Mutations in an antibody Fv against a polymerase nucleotidyl transferase domain

The target is a polymerase nucleotidyl transferase domain-containing protein: MIDLPQEQLETVRRILSGHVHGAEIRVFGSRVQGNAKPWSDLDLVIIGNKKLELGALGDLREAFEESDLPIRIDVLDWHSISSEFRKVIQARFELL

The starting Fv, with VH and VL each numbered sequentially: VH: EVQLVQSGAEVKKPGASVKVSCKASGYTFTLSYIHWVRQAPGQGLEWIGYIDPAEGDTTYARKFQGRVTMTADTSTSTVYMELSSLRSEDTAVYYCARERRRSFGIMRYWGQGTLVTVSS VL: DVQVTQSPSSLSASVGDRVTITCRSSQSLYNYKSLYRFSWYLHKPGKAPQLLIYEVAFWRSGVPDRFSGSGSGTDFTLTISSLQPEDFATYYCQQGVNDTITFGQGTKVEIK

Every statement about binding here, like every structure, comes from computational prediction rather than measurement.

The first design puts glutamate in place of VL Tyr32, whose ring rests against the target's Phe85. Predicted affinity is essentially unchanged, and the starting design remains the incumbent. The glutamate finds no lasting partner, which suggests that this aromatic contact contributes little.

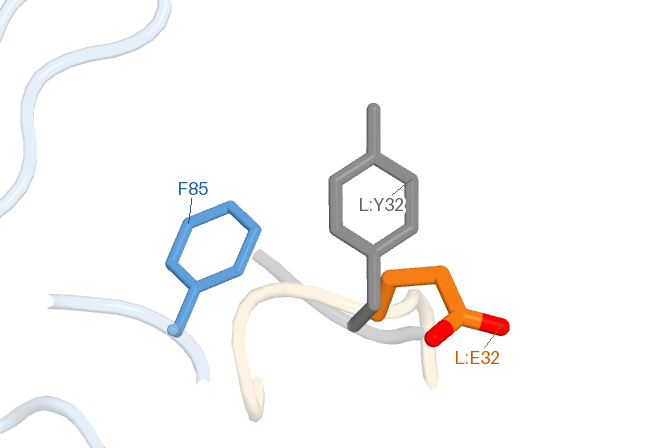
Glutamate in place of VL Tyr32 near target Phe85, with the old side chain gray, the new one orange and the target blue. In every panel, a dashed line is a polar contact in that particular model; a bond that most other predictions lack is treated as absent in the text.

Next come glutamate in place of VH Ser103, tyrosine in place of VH Arg108 and aspartate in place of VL Ser61. On the target, the first position grazes Glu65 and Arg72, the second forms salt bridges with Glu62, Glu65 and Glu66, and the third lies against Glu62. The predicted effect is strongly negative. No reliable binding mode emerges, plausibly because a positive charge is removed and negative ones are added beside an acidic helix.

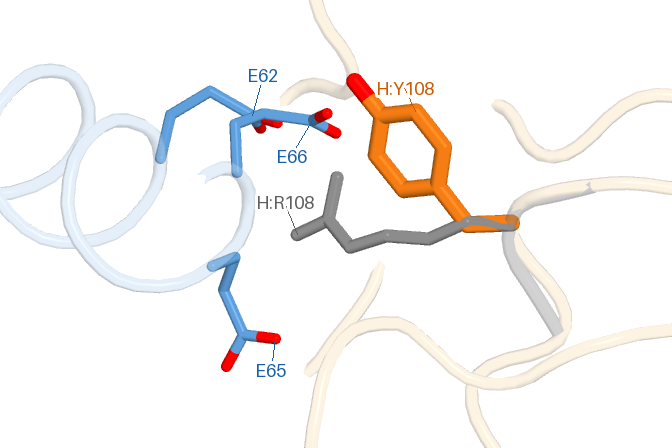
Tyrosine in place of VH Arg108, overlaid on the earlier pose beside target Glu62, Glu65 and Glu66.

Lysine in place of VH Arg100 changes a CDR-H3 residue that leans on the target's Glu65 and hydrogen-bonds to its backbone at Glu65, Ser67 and Leu69. Affinity is expected to stay about the same, so the incumbent stands. Lysine keeps these contacts and also reaches the backbone of target Phe64; either cation apparently suits the carbonyls where the helix ends.

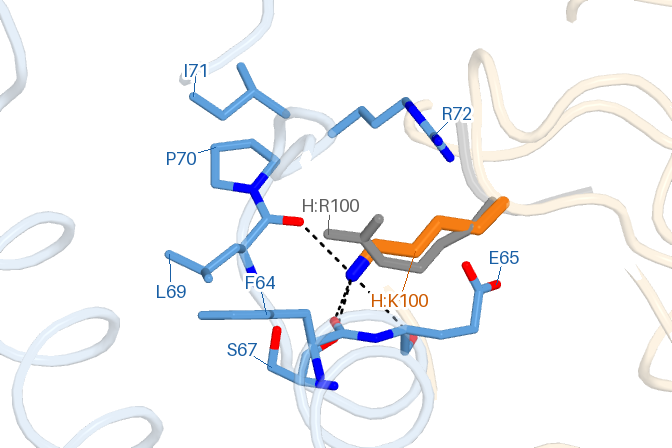
Lysine in place of VH Arg100, with target Phe64, Glu65, Ser67 and Leu69.

In CDR-L1, phenylalanine goes in place of VL Leu35, which only brushes the target's Arg61 and Arg72. The predicted effect is neutral, and leucine stays. The ring merely skims target Arg72, so its extra bulk seems to bury little useful surface.

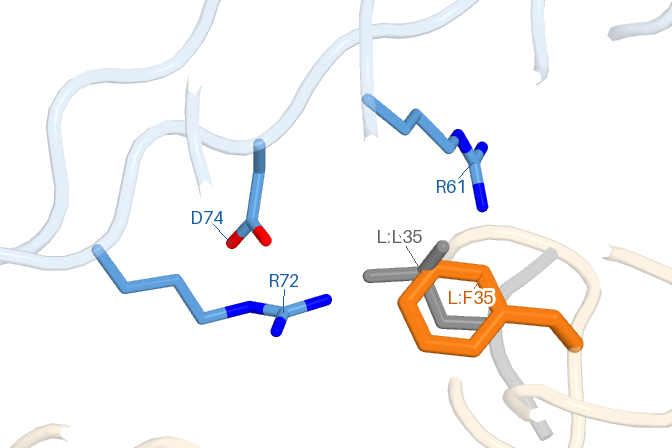
Phenylalanine in place of VL Leu35, near target Arg61, Arg72 and Asp74.

Aspartate in place of VL Phe58 alters a CDR-L2 residue nestled against the target's Leu54, Leu57, Gly58 and Arg61. This is expected to reduce affinity sharply. The complex cannot be modelled with confidence, but a short, charged side chain is probably a poor cover for this largely nonpolar patch of helix.

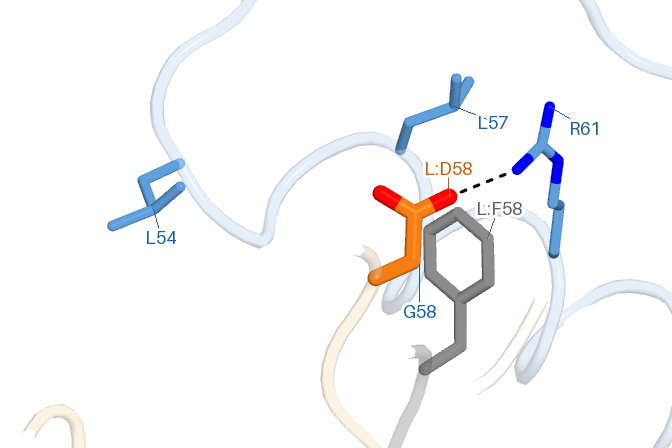
Aspartate in place of VL Phe58, with target Leu54, Leu57, Gly58 and Arg61.

In the same loop, the next design has tyrosine in place of VL Glu55, a salt-bridge partner of the target's Arg61 and Arg72. The predicted effect is negative. Where the tyrosine would sit is uncertain; the likely cost is the loss of a countercharge for those arginines.

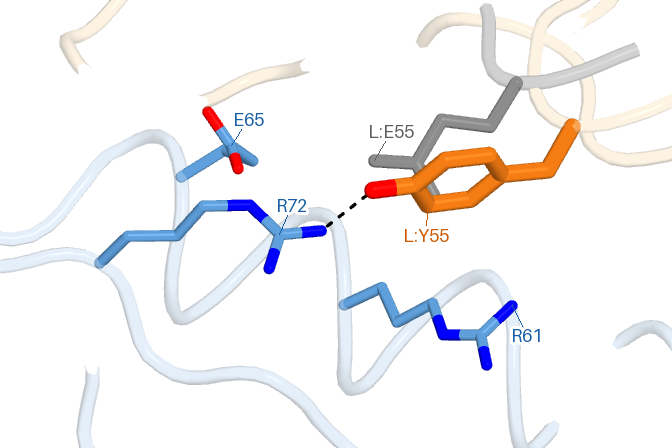
Tyrosine in place of VL Glu55, near target Arg61, Glu65 and Arg72.

That mutation returns alongside tyrosine in place of VH Phe104, which lies against target Arg72, and aspartate in place of VH Tyr109, which hydrogen-bonds to target Glu66. Together they are expected to reduce affinity greatly, and they yield no dependable structure. Repulsion between the new aspartate and target Glu66 may compound the lost salt bridges, though neither VH mutation is tested alone.

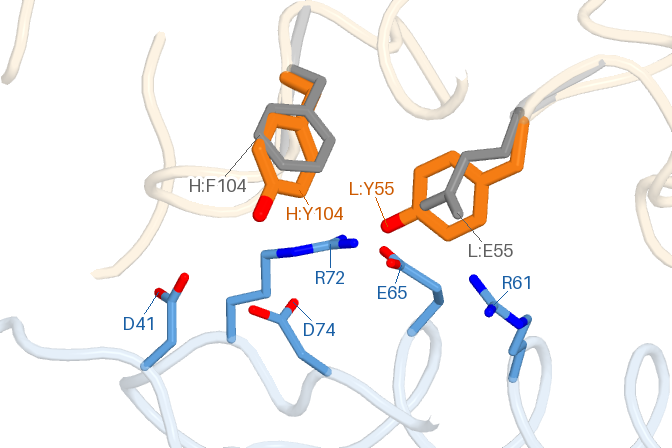
Tyrosines in place of VL Glu55 and VH Phe104, overlaid on the earlier pose near target Asp41, Arg61 and Arg72.

Tryptophan in place of VL Arg60 replaces a side chain in glancing contact with target Glu62. The mutation is expected to reduce affinity. The indole settles against target Glu62 and Glu65, but VH Arg108 loses its hold on target Glu65. Meanwhile VH Ser103 gains a hydrogen bond to that glutamate, and VL Tyr54 shifts its own from target Glu62 to the backbone of target Gly58. The new contacts apparently do not repay a lost salt bridge and positive charge.

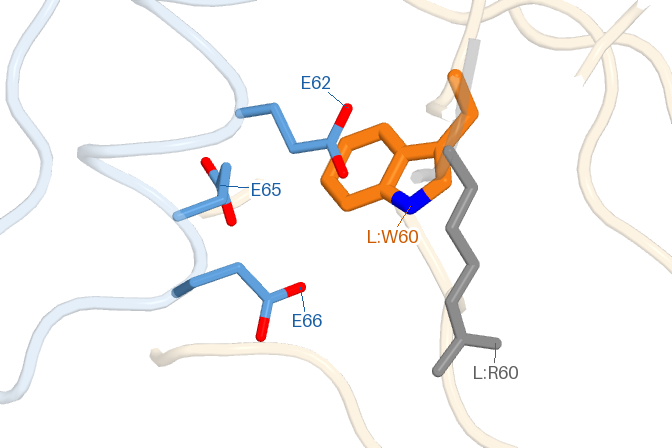
Tryptophan in place of VL Arg60, beside target Glu62, Glu65 and Glu66.

Isoleucine in place of VL Leu35 revisits the residue at the fringe of target Arg61 and Arg72. Modelled affinity hardly moves, and the starting design is still the incumbent. Isoleucine makes no persistent contact, consistent with a peripheral position that accepts different hydrophobic shapes.

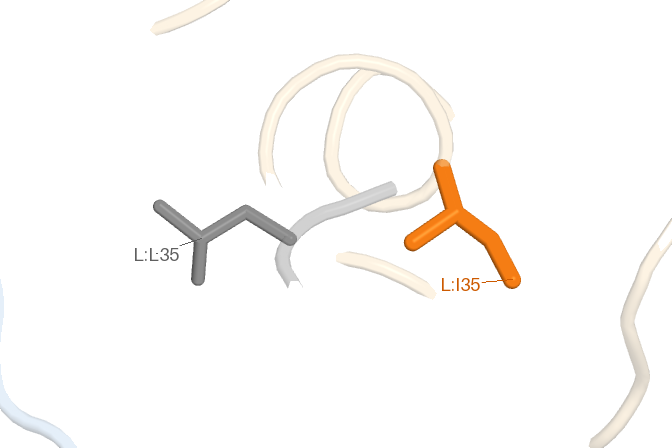
Isoleucine in place of VL Leu35, with the old binder overlaid on the new pose and no target residue close enough to draw.

Glycine in place of VH Arg102 removes a side chain that lies on the target's Trp39 and pairs with its Asp41. No appreciable change in affinity is predicted, and the arginine is retained. Glycine has only faint contact with target Asp41 and Arg72. Perhaps the original salt bridge earns little more than it costs in desolvation and lost mobility.

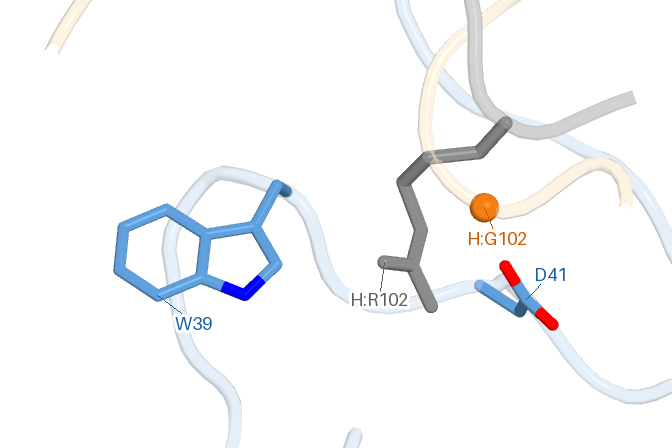
Glycine in place of VH Arg102, with target Trp39 and Asp41.

The following design combines aspartate in place of VH Glu55, tyrosine in place of VH Ser103 and leucine in place of VL Phe38. Only the serine reaches the target, lightly, at Glu65 and Arg72. The predicted effect is positive, and all three mutations pass into the new incumbent. The tyrosine fits against both residues and hydrogen-bonds to the backbone of target Ile73. VH Arg98 takes over the salt bridge to target Glu66 from VH Arg108, which now rests on target Glu62; VH Leu31 gains target Asp68, and VL Tyr54 loses its bond to target Glu62. The ring may fill a gap, but its share cannot be separated from indirect effects of the other mutations.

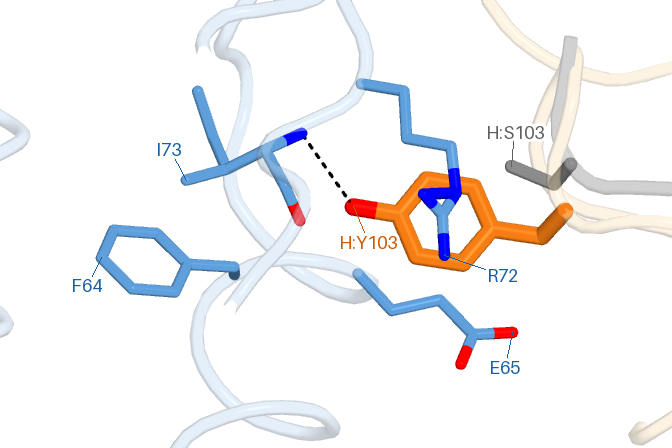
Tyrosine in place of VH Ser103, with target Phe64, Glu65, Arg72 and Ile73.

On this background, lysine again goes in place of VH Arg100, which still bonds to the target backbone at Glu65, Ser67 and Leu69. Now it is expected to enhance affinity greatly, and this design becomes the incumbent. Lysine has the same partners as arginine, so the contacts do not explain the gain. Since the mutation was neutral earlier, its compact ammonium group may be an advantage only in the altered surroundings.

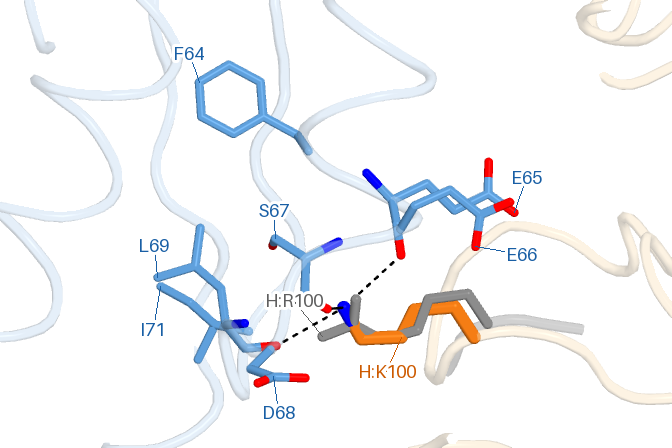
Lysine in place of VH Arg100, beside the target stretch from Phe64 to Leu69.

Three VL mutations follow: aspartate in place of Ser34, asparagine in place of Arg60 and glutamate in place of Ser61. The first position has no regular partner, while the others just reach target Glu62. A large reduction in affinity is expected. With no trustworthy structure the cause is uncertain, but making the binder more negative near target carboxylates probably brings repulsion.

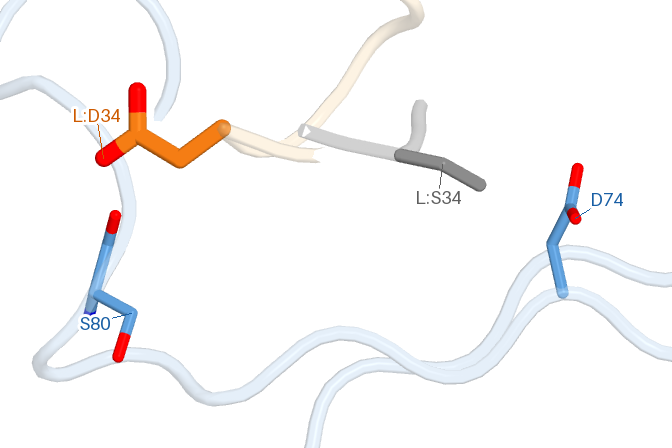
Aspartate in place of VL Ser34, overlaid on the earlier pose near target Asp74 and Ser80.

Histidine in place of VH Ile106 changes a CDR-H3 residue that skims target Glu65. The predicted effect is negative. Histidine presses against that glutamate and hydrogen-bonds to it, while target Arg72 leaves VH Phe104 and pairs with VL Glu55. The added bonds may not offset this rearrangement or the cost of burying a polar ring.

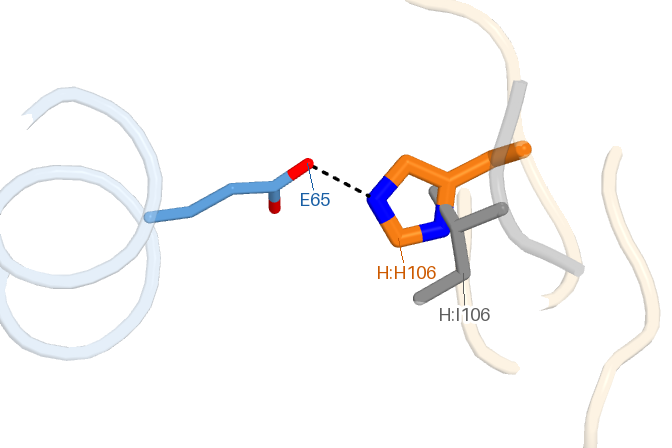
Histidine in place of VH Ile106, beside target Glu65.

The same histidine is then joined by serine in place of VL Ala57, which touches target Leu54, and tyrosine in place of VL Phe58, which covers target Leu54, Leu57, Gly58 and Arg61. This combination is also expected to reduce affinity. The histidine bonds as before, the serine scarcely reaches target Leu54, and the tyrosine hydrogen-bonds to target Arg61 but loses target Leu57. VH Arg102 also trades target Asp41 for Trp39. Added polarity may suit the leucine patch poorly, although the histidine alone could account for the result.

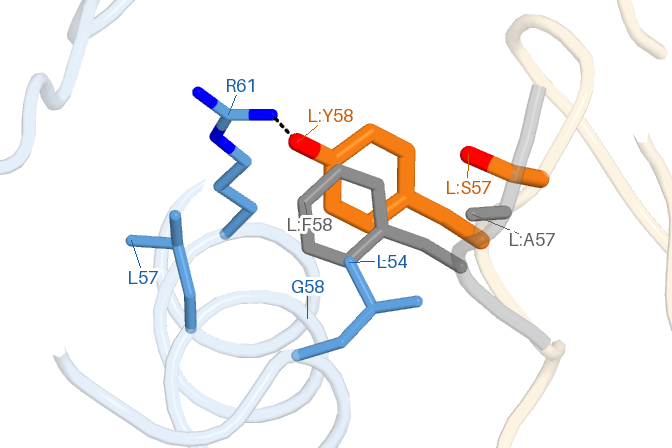
Tyrosine in place of VL Phe58 and serine in place of VL Ala57, with target Leu54, Leu57, Gly58 and Arg61.

Another design carries phenylalanine in place of VH Tyr103, glycine in place of VH Arg108 and arginine in place of VL Ser61. On the target, the old tyrosine contacts Glu65, Arg72 and the Ile73 backbone, the old arginine bridges Glu62 and Glu65, and the serine grazes Glu62. The predicted effect is severely negative, and no convincing complex forms in the model. Losing both the hydroxyl and the salt bridges is a plausible cause, with the new VL arginine apparently unable to compensate.

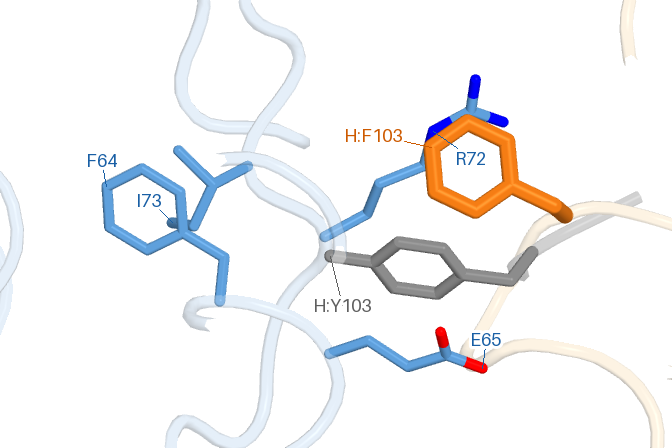
Phenylalanine in place of VH Tyr103, with target Phe64, Glu65, Arg72 and Ile73.

Aspartate in place of VH Arg101, which has no stable target contact, comes with lysine in place of VH Arg108 and lysine in place of VL Ser61, both facing target Glu62. These are expected to reduce affinity drastically. The new contacts cannot be assigned reliably. Lysine may fail to span neighboring carboxylates as arginine does, or the charge reversal may disturb CDR-H3.

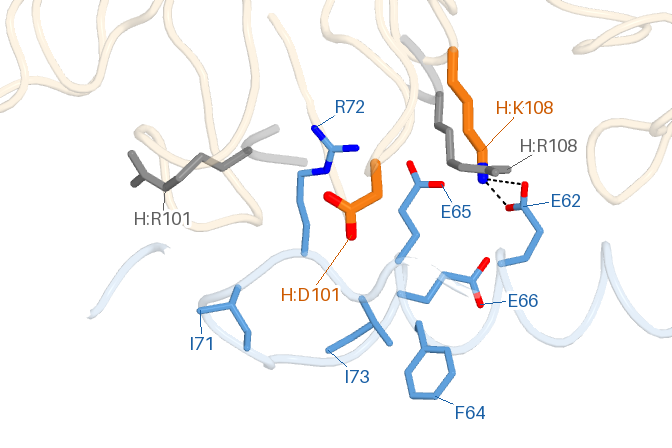
Lysine in place of VH Arg108 and aspartate in place of VH Arg101, near target Glu62, Glu65, Glu66 and Arg72.

Glycine in place of VH Arg102 is next combined with proline in place of VH Tyr109 and tyrosine in place of VL Phe58. The old residues respectively engage the target's Asp41 and Arg72, its Glu66, and its patch around Leu54. Here the predicted effect is negative. Glycine keeps a backbone hydrogen bond to target Arg72 and the new tyrosine still covers the patch, but proline makes no lasting contact. Target Glu66 switches from VH Arg98 to VH Arg108, and target Arg72 from VH Phe104 to VL Glu55. Proline may distort the base of CDR-H3, though no design isolates it.

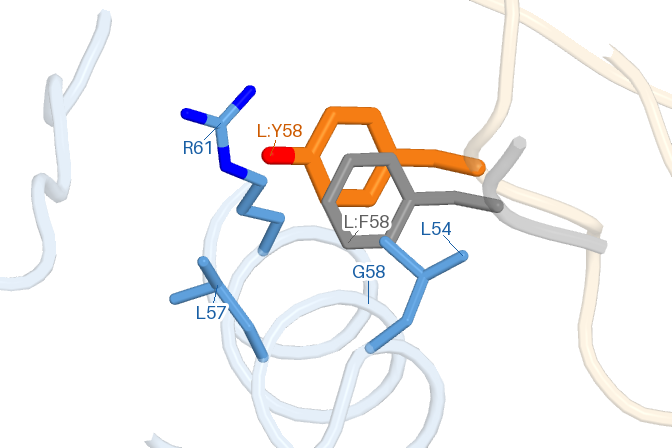
Tyrosine in place of VL Phe58, with target Leu54, Leu57, Gly58 and Arg61.

The best design overall has aspartate in place of VH Glu55, lysine in place of VH Arg100, tyrosine in place of VH Ser103 and leucine in place of VL Phe38. Together these are expected to enhance affinity greatly over the start, with moderate confidence in the modelled interface.

Its sequence is: VH: EVQLVQSGAEVKKPGASVKVSCKASGYTFTLSYIHWVRQAPGQGLEWIGYIDPADGDTTYARKFQGRVTMTADTSTSTVYMELSSLRSEDTAVYYCAREKRRYFGIMRYWGQGTLVTVSS VL: DVQVTQSPSSLSASVGDRVTITCRSSQSLYNYKSLYRLSWYLHKPGKAPQLLIYEVAFWRSGVPDRFSGSGSGTDFTLTISSLQPEDFATYYCQQGVNDTITFGQGTKVEIK

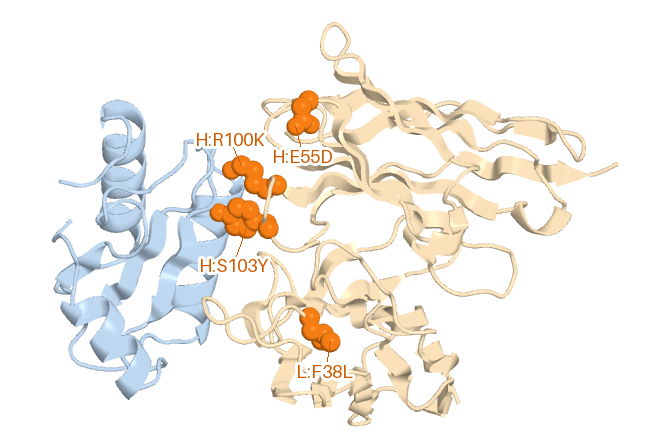
The whole final complex, with the target pale blue, the binder pale orange and side chains that differ from the start as orange spheres.

The predictions favor a binder that meets the target's acidic helix, at Glu62, Glu65 and Glu66, with cations and hydrogen-bond donors: VH Arg98, Arg108 and Tyr109. They also favor bonds to the target backbone from VH Lys100 and Tyr103, although lysine's advantage appears only alongside VH Tyr103, VH Asp55 and VL Leu38. On VL, the preferred arrangement keeps Glu55 opposite target Arg61 and a nonpolar surface of Ala57, Phe58 and Trp59 over the patch around target Leu54. VL Lys33 pairs with target Asp43 and Asp74, but its importance is untested.

VL Tyr32, VL Leu35 and VH Arg102 tolerate the single mutations tried. The predictions argue against a charge at VL position 58, histidine at VH position 106 and tryptophan at VL position 60. Every combination that replaces VH Arg108 or Tyr109, or adds acidic residues facing the target's glutamates, is also expected to reduce affinity.